# Designing an antibody against Aeromonas Cro

The target is the DNA-binding transcriptional regulator Cro from Aeromonas: MRIEDPINYFGSATKAAAAIGYAKVCFGYWRNKNNGIVSERAAMRFVEVTNGALELGIEDYSVQPKQEERKQAA

The starting antibody Fv, numbered sequentially along each chain: VH: QVQLQQSGAELVKPGASVKLSCKASGYTITFSYDQWVKQRPGQGLEWIGEILRAGEFENYNQKFKGKATLTVDTSSSTAYMQLSSLTSEDSAVYYCANEQSFLDYWGQGTTLTVSS VL: DVVMTQTPLSLPVSLGDQASISCRSSQSRLSKLRYTYLHWYLQKPGQSPKLLIYKASYRASGVPDRFSGSGSGTDFTLKISRVEAEDLGVYFCSQISPHGITFGGGTKLEIK

Predicted complex (target, then binder):
Amino acid sequence: MRIEDPINYFGSATKAAAAIGYAKVCFGYWRNKNNGIVSERAAMRFVEVTNGALELGIEDYSVQPKQEERKQAA
Amino acid sequence: QVQLQQSGAELVKPGASVKLSCKASGYTITFSYDQWVKQRPGQGLEWIGEILRAGEFENYNQKFKGKATLTVDTSSSTAYMQLSSLTSEDSAVYYCANEQSFLDYWGQGTTLTVSS
Amino acid sequence: DVVMTQTPLSLPVSLGDQASISCRSSQSRLSKLRYTYLHWYLQKPGQSPKLLIYKASYRASGVPDRFSGSGSGTDFTLKISRVEAEDLGVYFCSQISPHGITFGGGTKLEIK
């Protein structure tokens, strides 16, 4: 689950974080420290609260986080 | 290469509090949960709660609300669990585990003995 | 409130036998997430638990291929194709939900 997905669904990082009981600062950490990927536990909460409208994106979590080519795409 | 080093065994009296520590070393986990688990002698594993290093999010097993308090010192990469109002039921081995990929790093355990 | 039921509680085997351990979740709602967050651990005597299988069927790093996990929904199985002396200990399943972690009661693998 990319951070953009819950942001777009709920309208803002603040609204998305509130929907799962997290602080919006978590989106900053996911962007800067997790290659723009929502943590797996938070992604599970987003799947739950949206009744599956947001999808987990199983390849994001199937193995240890891989280094992606995203460091060249700002 | 991640290692979780837990504090040494504790012998405490009923009614006291204790603060257990879990220091991470060898690899910086960028966004992870510190998990705490209780195991009484000859018993199974019991999840106490978790704390997210970034964002300071805490989540507890309802059974341990009011008993356990989780904190993190990010500057020392150390997680803490305080147990309050100790009774003999709190005598156990306590594990910390760091989730990089679902509890794949465990500390060695801390034995807590609550004795009158 | 998820309950994880493990069977059997004790499993005596001879070396070289196949062993099979079952874990059952009380909550089928977790299967609606379309992902299985069930993991298997081995705790050898005097040691911390160690991850064997994650997400029902993926072997953790360094785990021999004689260990395999299967299942979905509420019913899960750990198999050991040929039990070795180093496999002695207590096996735990766990299920991760959006709100926490639940462990099974454990299965003691005893070799005679």

Every structure and effect on binding described here is an in silico prediction, not a measurement.

## The heavy-chain loops and their light-chain neighbors

Problem: How does the starting design respond to heavy F57V and heavy N59V?

Solution: It performs about the same in silico and remains the baseline. Heavy Phe57 lies against target Gly21, Tyr22 and Arg45, whereas the smaller valine meets Tyr22 and Cys26. Heavy Val59 also reaches Tyr22. The pose shifts, and light Lys55 loses its salt bridge to target Glu40, so gains and losses may cancel.

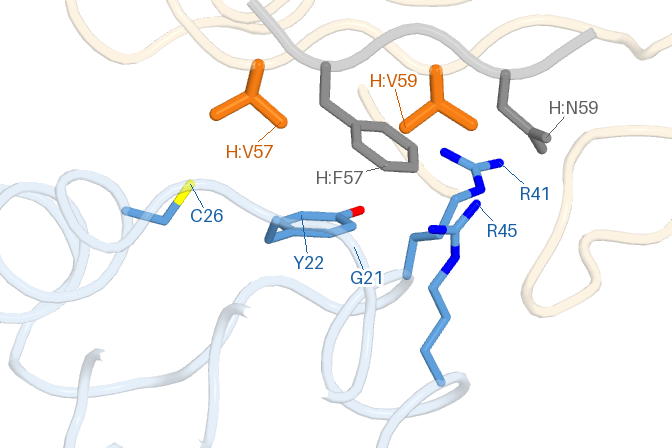
Heavy F57V and N59V near target Tyr22, Cys26 and Arg45, with old side chains gray, new ones orange and target residues blue. These views use one predicted model apiece and draw its polar contacts as dashes; the text counts only contacts that most of the models share.

Problem: What happens with heavy G55A and light Y37F?

Solution: This design outperforms the baseline in silico and replaces it. Heavy Gly55 has no lasting contact, but alanine rests on target Tyr22 and forms a backbone hydrogen bond with Ala23. In the shifted pose, heavy Phe31 and Leu52 engage target Ala74. Light Phe37 still touches target Glu40 and Met44 but lacks the hydroxyl that bonded to Glu40. The new heavy-chain contacts may explain the gain, though neither change is tested alone.

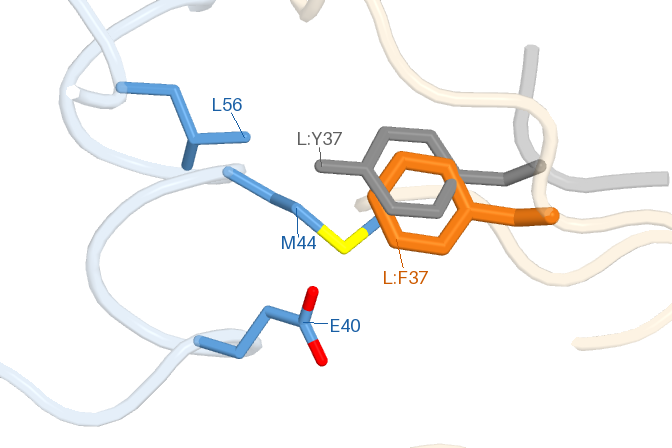
Light Y37F beside target Glu40, Met44 and Leu56.

Problem: What do heavy Y33P and heavy D104G do?

Solution: Together they underperform in silico. Heavy Tyr33 hydrogen-bonds to target Tyr22 and leans on Arg41, and proline does neither. Heavy Asp104 only grazes target Arg70, so losing the tyrosine seems the likelier cause. The pose also moves, breaking the backbone bonds to target Ala23 and Ala74.

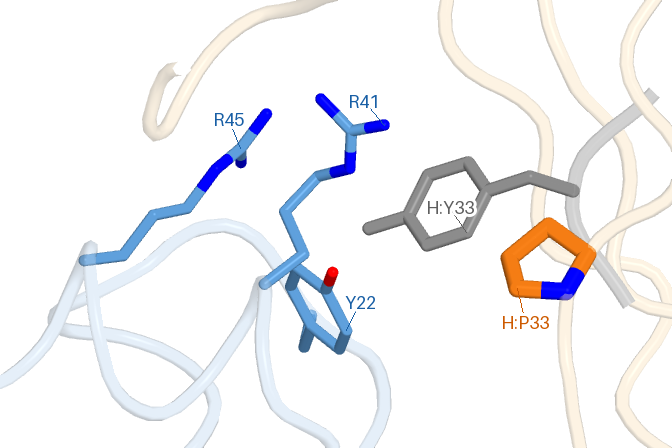
Heavy Y33P near target Tyr22, Arg41 and Arg45.

Problem: How do heavy F57K and heavy F102D fare?

Solution: The baseline outperforms them in silico. Heavy Lys57 trades packing on target Tyr22 and Arg45 for a hydrogen bond to the Gly21 backbone. Heavy Asp102 trades packing on target Arg70 for a salt bridge with Lys66. Exposed polar contacts compete with water and may not repay the lost packing, which includes heavy Leu52 against target Ala74.

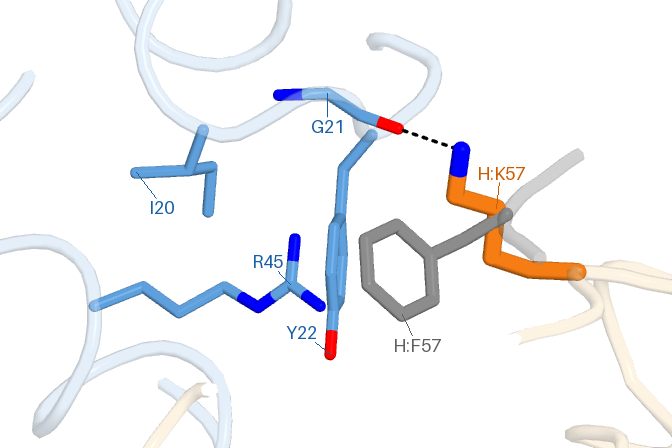
Heavy F57K near target Gly21, Tyr22 and Arg45.

Problem: What follows from heavy A54T with light Y58N?

Solution: The pair underperforms in silico. Heavy Ala54 merely brushes target Ala23, Val25 and Cys26, while threonine reaches Tyr29. However, the pose shifts and heavy Ala55 and Glu56 let go of target Ala23. Light Asn58 also drops the tyrosine's contact with target Val63. Threonine's branching close to the backbone may unsettle the heavy loop, but the two effects are not separated.

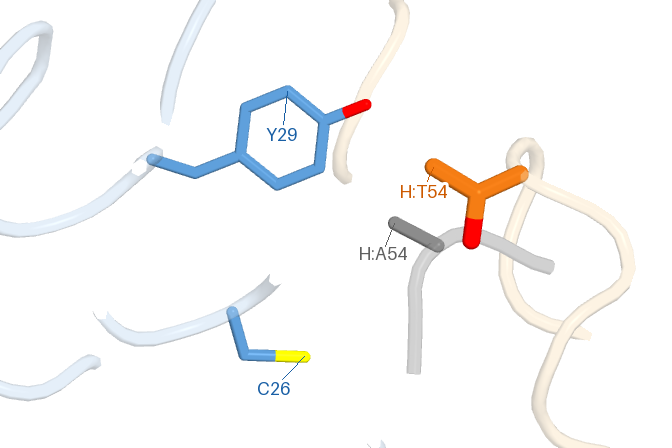
Heavy A54T beside target Cys26 and Tyr29.

Problem: How does heavy F102D combine with light F37D?

Solution: In silico, this design underperforms the baseline. Heavy Asp102 loses the ring's contact with target Arg70 and finds no steady replacement. Light Asp37 withdraws from target Glu40 and scarcely reaches Met44. Its negative charge near Glu40 may be unfavorable, although heavy F102D could also be responsible.

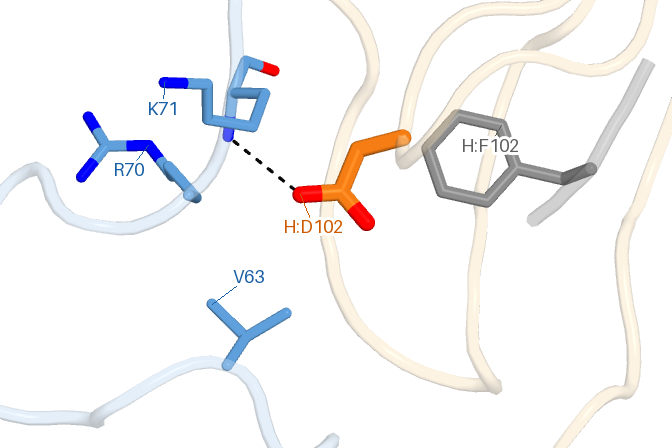
Heavy F102D near target Val63, Arg70 and Lys71, with the old binder laid onto the new pose.

Problem: What is the effect of heavy L52I and light F37A?

Solution: The design matches the baseline in silico and is not adopted. Heavy Ile52 keeps target Tyr22 but loses Ala74, and light Ala37 gives up most of the ring's packing. In the shifted pose, heavy Phe31 and Tyr33 pick up target Ser39, perhaps compensating. A ring at light 37 therefore seems dispensable here.

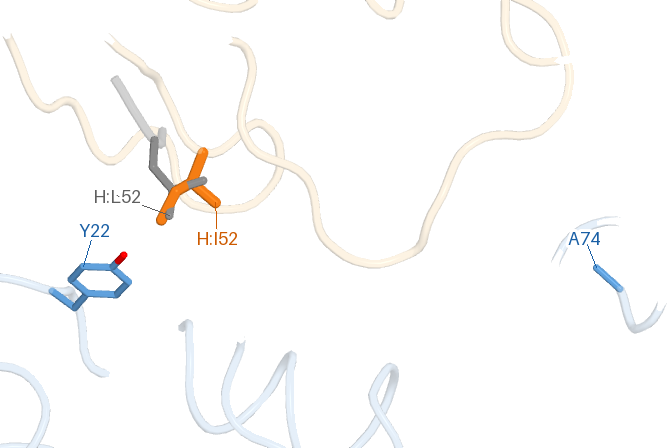
Heavy L52I near target Tyr22 and Ala74.

## The loops facing the target's helices

Problem: What do light L33Y and light F37Y bring?

Solution: They outperform the baseline in silico, and both are carried forward. Light 33 moves from target Val47 to Met44, a flexible, nonpolar partner well suited to a ring. Light Tyr37 restores the original hydrogen bond to target Glu40 while retaining its packing. Nearby, light Arg34 gains target Ile58 and light Tyr35 gains Tyr61. Either change, or both, could account for the improvement.

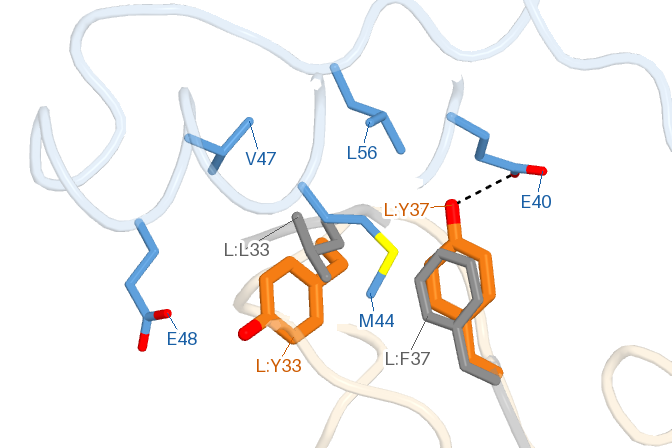
Light L33Y and F37Y near target Glu40, Met44 and Val47.

Problem: What does heavy A54L do on its own?

Solution: It outperforms the baseline in silico and takes its place. Where alanine hardly reaches the target helix, leucine settles against Val25, Cys26 and Tyr29. Unlike the threonine tried earlier, it is fully nonpolar and branches farther from the backbone. It probably covers this hydrophobic patch without disturbing neighboring contacts.

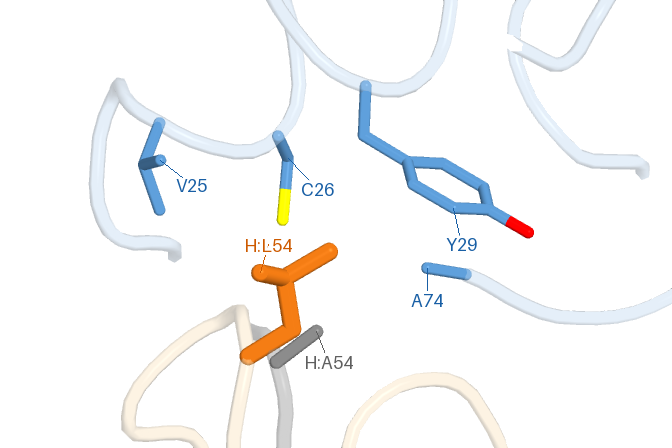
Heavy A54L beside target Val25, Cys26 and Tyr29.

## The loops around the target's C-terminal region

Problem: How does light Y35I compare?

Solution: It is level with the baseline in silico, so tyrosine stays. Light Tyr35 covers target Ile58, Tyr61 and Val63 and hydrogen-bonds to the Tyr61 backbone. Isoleucine loses that bond and Val63 but adds Leu56, suggesting that other nonpolar packing can serve here.

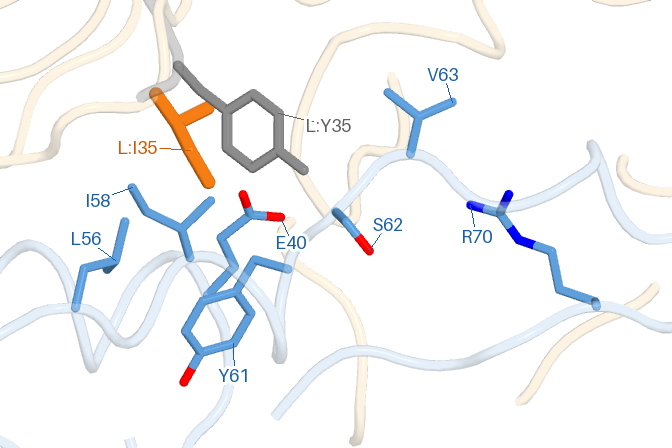
Light Y35I near target Leu56, Ile58, Tyr61 and Val63.

Problem: What comes of light Y58P?

Solution: Performance is essentially unchanged in silico, and the baseline stands. Proline touches target Val63 as tyrosine does, so the aromatic ring appears unnecessary. A new salt bridge from light Arg29 to target Glu48 brings no evident benefit.

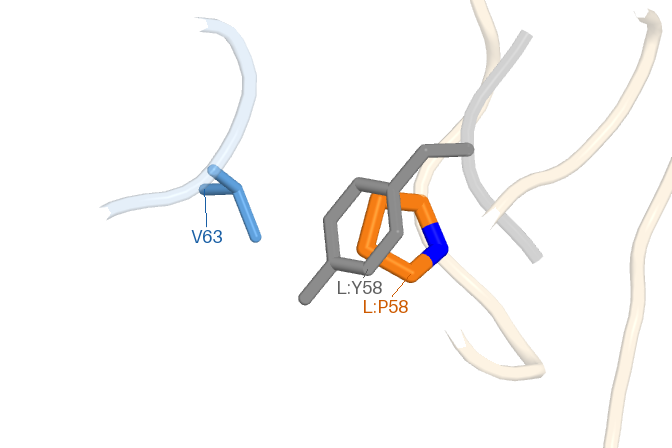
Light Y58P beside target Val63.

Problem: And heavy F31P?

Solution: This change underperforms by a wide margin in silico. Proline keeps target Tyr29 and adds Trp30, but the backbone hydrogen bond to Ala74 disappears. Heavy Tyr33 and Glu50 also lose their bonds to target Arg45, and heavy Leu54 leaves Val25. Proline restricts the backbone and has no amide hydrogen, so it may distort the loop and displace its neighbors.

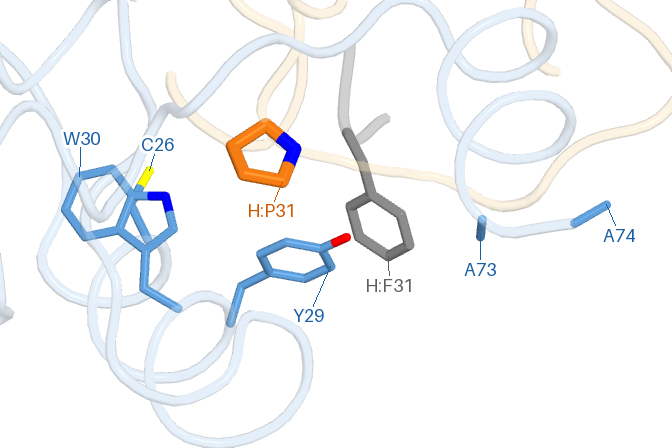
Heavy F31P near target Tyr29, Trp30 and Ala74.

Problem: What difference does heavy Q100L make?

Solution: It makes little difference in silico and is not kept. Glutamine skims target Lys71 and Gln72, while leucine rests on Ala74. That is the last residue of the sequence and may be too mobile to reward extra packing.

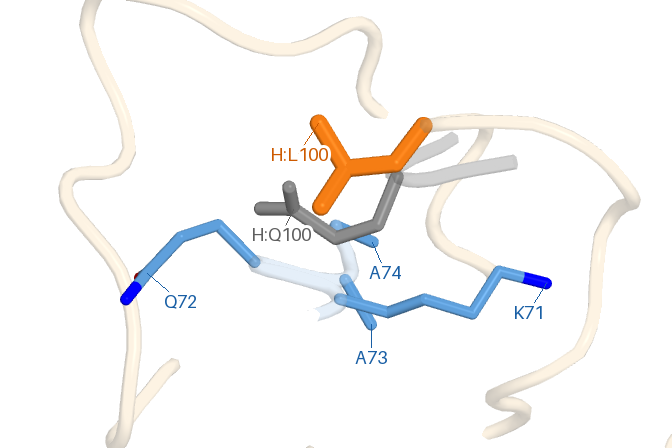
Heavy Q100L near target Lys71, Gln72 and Ala74.

Problem: How do light Y35K and light Y54E perform?

Solution: They tie with the baseline in silico, which is retained. Light Lys35 lies along target Leu56, Ile58 and Tyr61 and preserves the bond to the Tyr61 backbone. Its long carbon chain and amino tip apparently stand in for the tyrosine. Light Glu54, in the framework, maintains contact with target Val63.

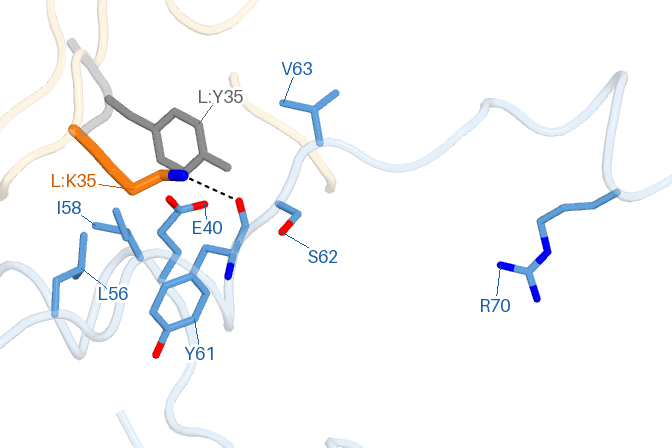
Light Y35K near target Leu56, Ile58 and Tyr61.

Problem: What about heavy L52I with light Y35R?

Solution: The combination underperforms in silico. Heavy Ile52 again loses target Ala74. Light Arg35 still bonds to the target Tyr61 backbone but packs only on Ile58. Heavy Tyr33 and Glu50 release target Arg45, and heavy Glu99 stops packing on Arg41. Since heavy L52I appeared earlier without a net penalty, the arginine or the pairing may be responsible.

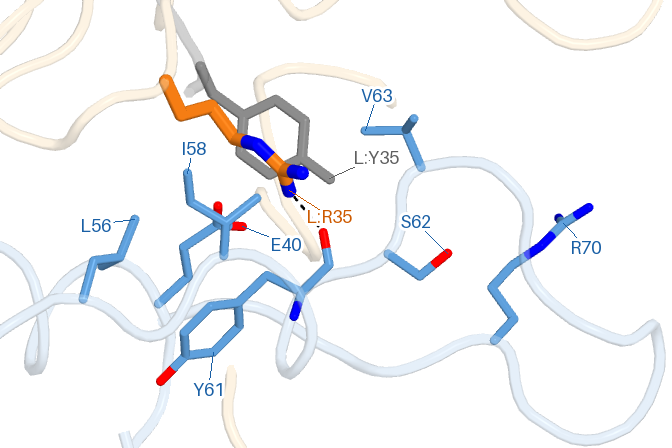
Light Y35R near target Ile58, Tyr61 and Val63.

Problem: Where do heavy F31L and heavy N59K leave the design?

Solution: They leave it on a par with the baseline in silico, and neither is adopted. Heavy Lys59, like asparagine, only grazes target Arg45. Heavy Leu31 keeps target Tyr29 but loses the backbone bond to Ala74. Losing that bond is thus unlikely to explain proline's large penalty by itself.

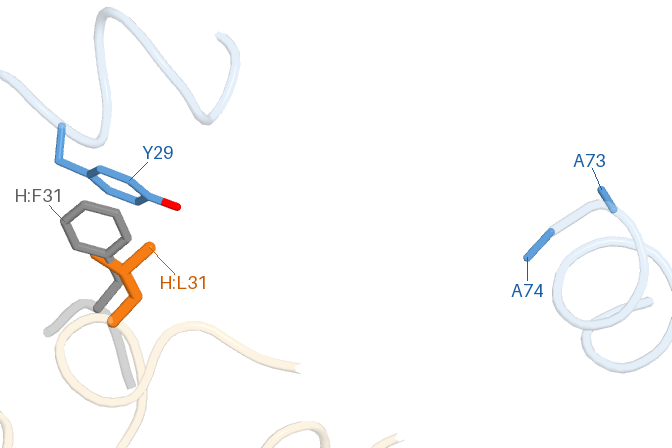
Heavy F31L near target Tyr29 and Ala74.

Problem: What results from heavy S32Y and light Y58I?

Solution: The design neither outperforms nor underperforms in silico, so the baseline holds. Heavy Tyr32 reaches target Arg70 and Ala73, where serine has no stable contact, and light Ile58 keeps target Val63. The added packing may be offset by lost hydrogen bonds from heavy Tyr33 to target Arg45 and light Tyr35 to target Tyr61.

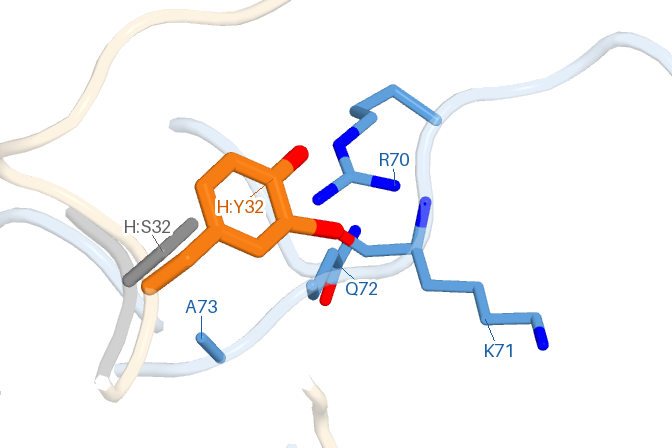
Heavy S32Y near target Arg70 and Ala73.

Problem: How does light Y58E fare?

Solution: It performs much like the baseline in silico and is not taken up. Glutamate loses target Val63, and light Tyr35 detaches from target Tyr61. The contacts do not explain why this costs so little. The result does suggest that losing Val63 was not the main trouble with heavy A54T and light Y58N.

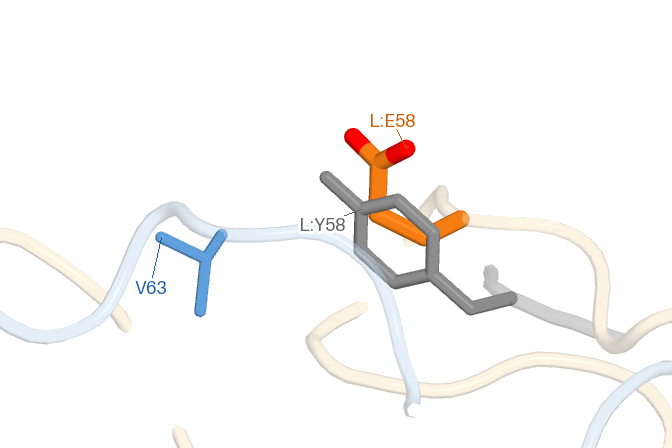
Light Y58E beside target Val63.

## The whole interface

The best design overall is the baseline reached with heavy A54L: VH: QVQLQQSGAELVKPGASVKLSCKASGYTITFSYDQWVKQRPGQGLEWIGEILRLAEFENYNQKFKGKATLTVDTSSSTAYMQLSSLTSEDSAVYYCANEQSFLDYWGQGTTLTVSS VL: DVVMTQTPLSLPVSLGDQASISCRSSQSRLSKYRYTYLHWYLQKPGQSPKLLIYKASYRASGVPDRFSGSGSGTDFTLKISRVEAEDLGVYFCSQISPHGITFGGGTKLEIK

It differs from the start by heavy A54L, heavy G55A and light L33Y, with light 37 back at its original tyrosine. It far outperforms the starting design in silico, and its interface is predicted with confidence.

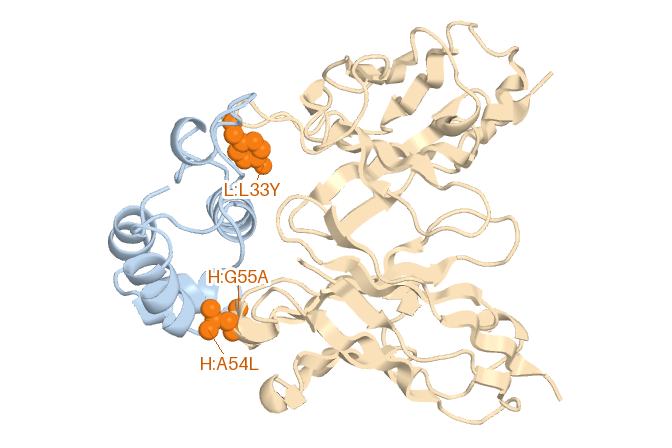
The final complex, with the target pale blue, the binder pale orange and side chains that differ from the start as orange spheres.

## What the target wants from a binder

The predictions favor nonpolar coverage of target Tyr22 through Tyr29. The clearest single gain is leucine at heavy 54, against target Val25, Cys26 and Tyr29. Heavy Ala55 sits on target Tyr22, flanked by hydrophobic residues at heavy 52 and 57, while phenylalanine or leucine at heavy 31 covers Tyr29.

The modelled interface also pairs charges. Heavy Glu50 and Glu99, supported by heavy Tyr33, meet target Arg41, and Glu50 and Tyr33 also hold Arg45. Light Lys55 and Tyr37 engage target Glu40, and light His99 bonds to Glu48. Light Tyr33 and Pro98 supply packing on target Met44.

Light 35 accepts tyrosine, isoleucine or lysine, each packing on target Ile58 and Tyr61. Light 58 is permissive, and extra side-chain packing on the target's tail brings no clear predicted gain.

Above all, the predictions disfavor proline at heavy 31. Proline at heavy 33, threonine at heavy 54, lysine at heavy 57, aspartate at heavy 102 or light 37, and arginine at light 35 also warrant caution, though each appears only alongside another change.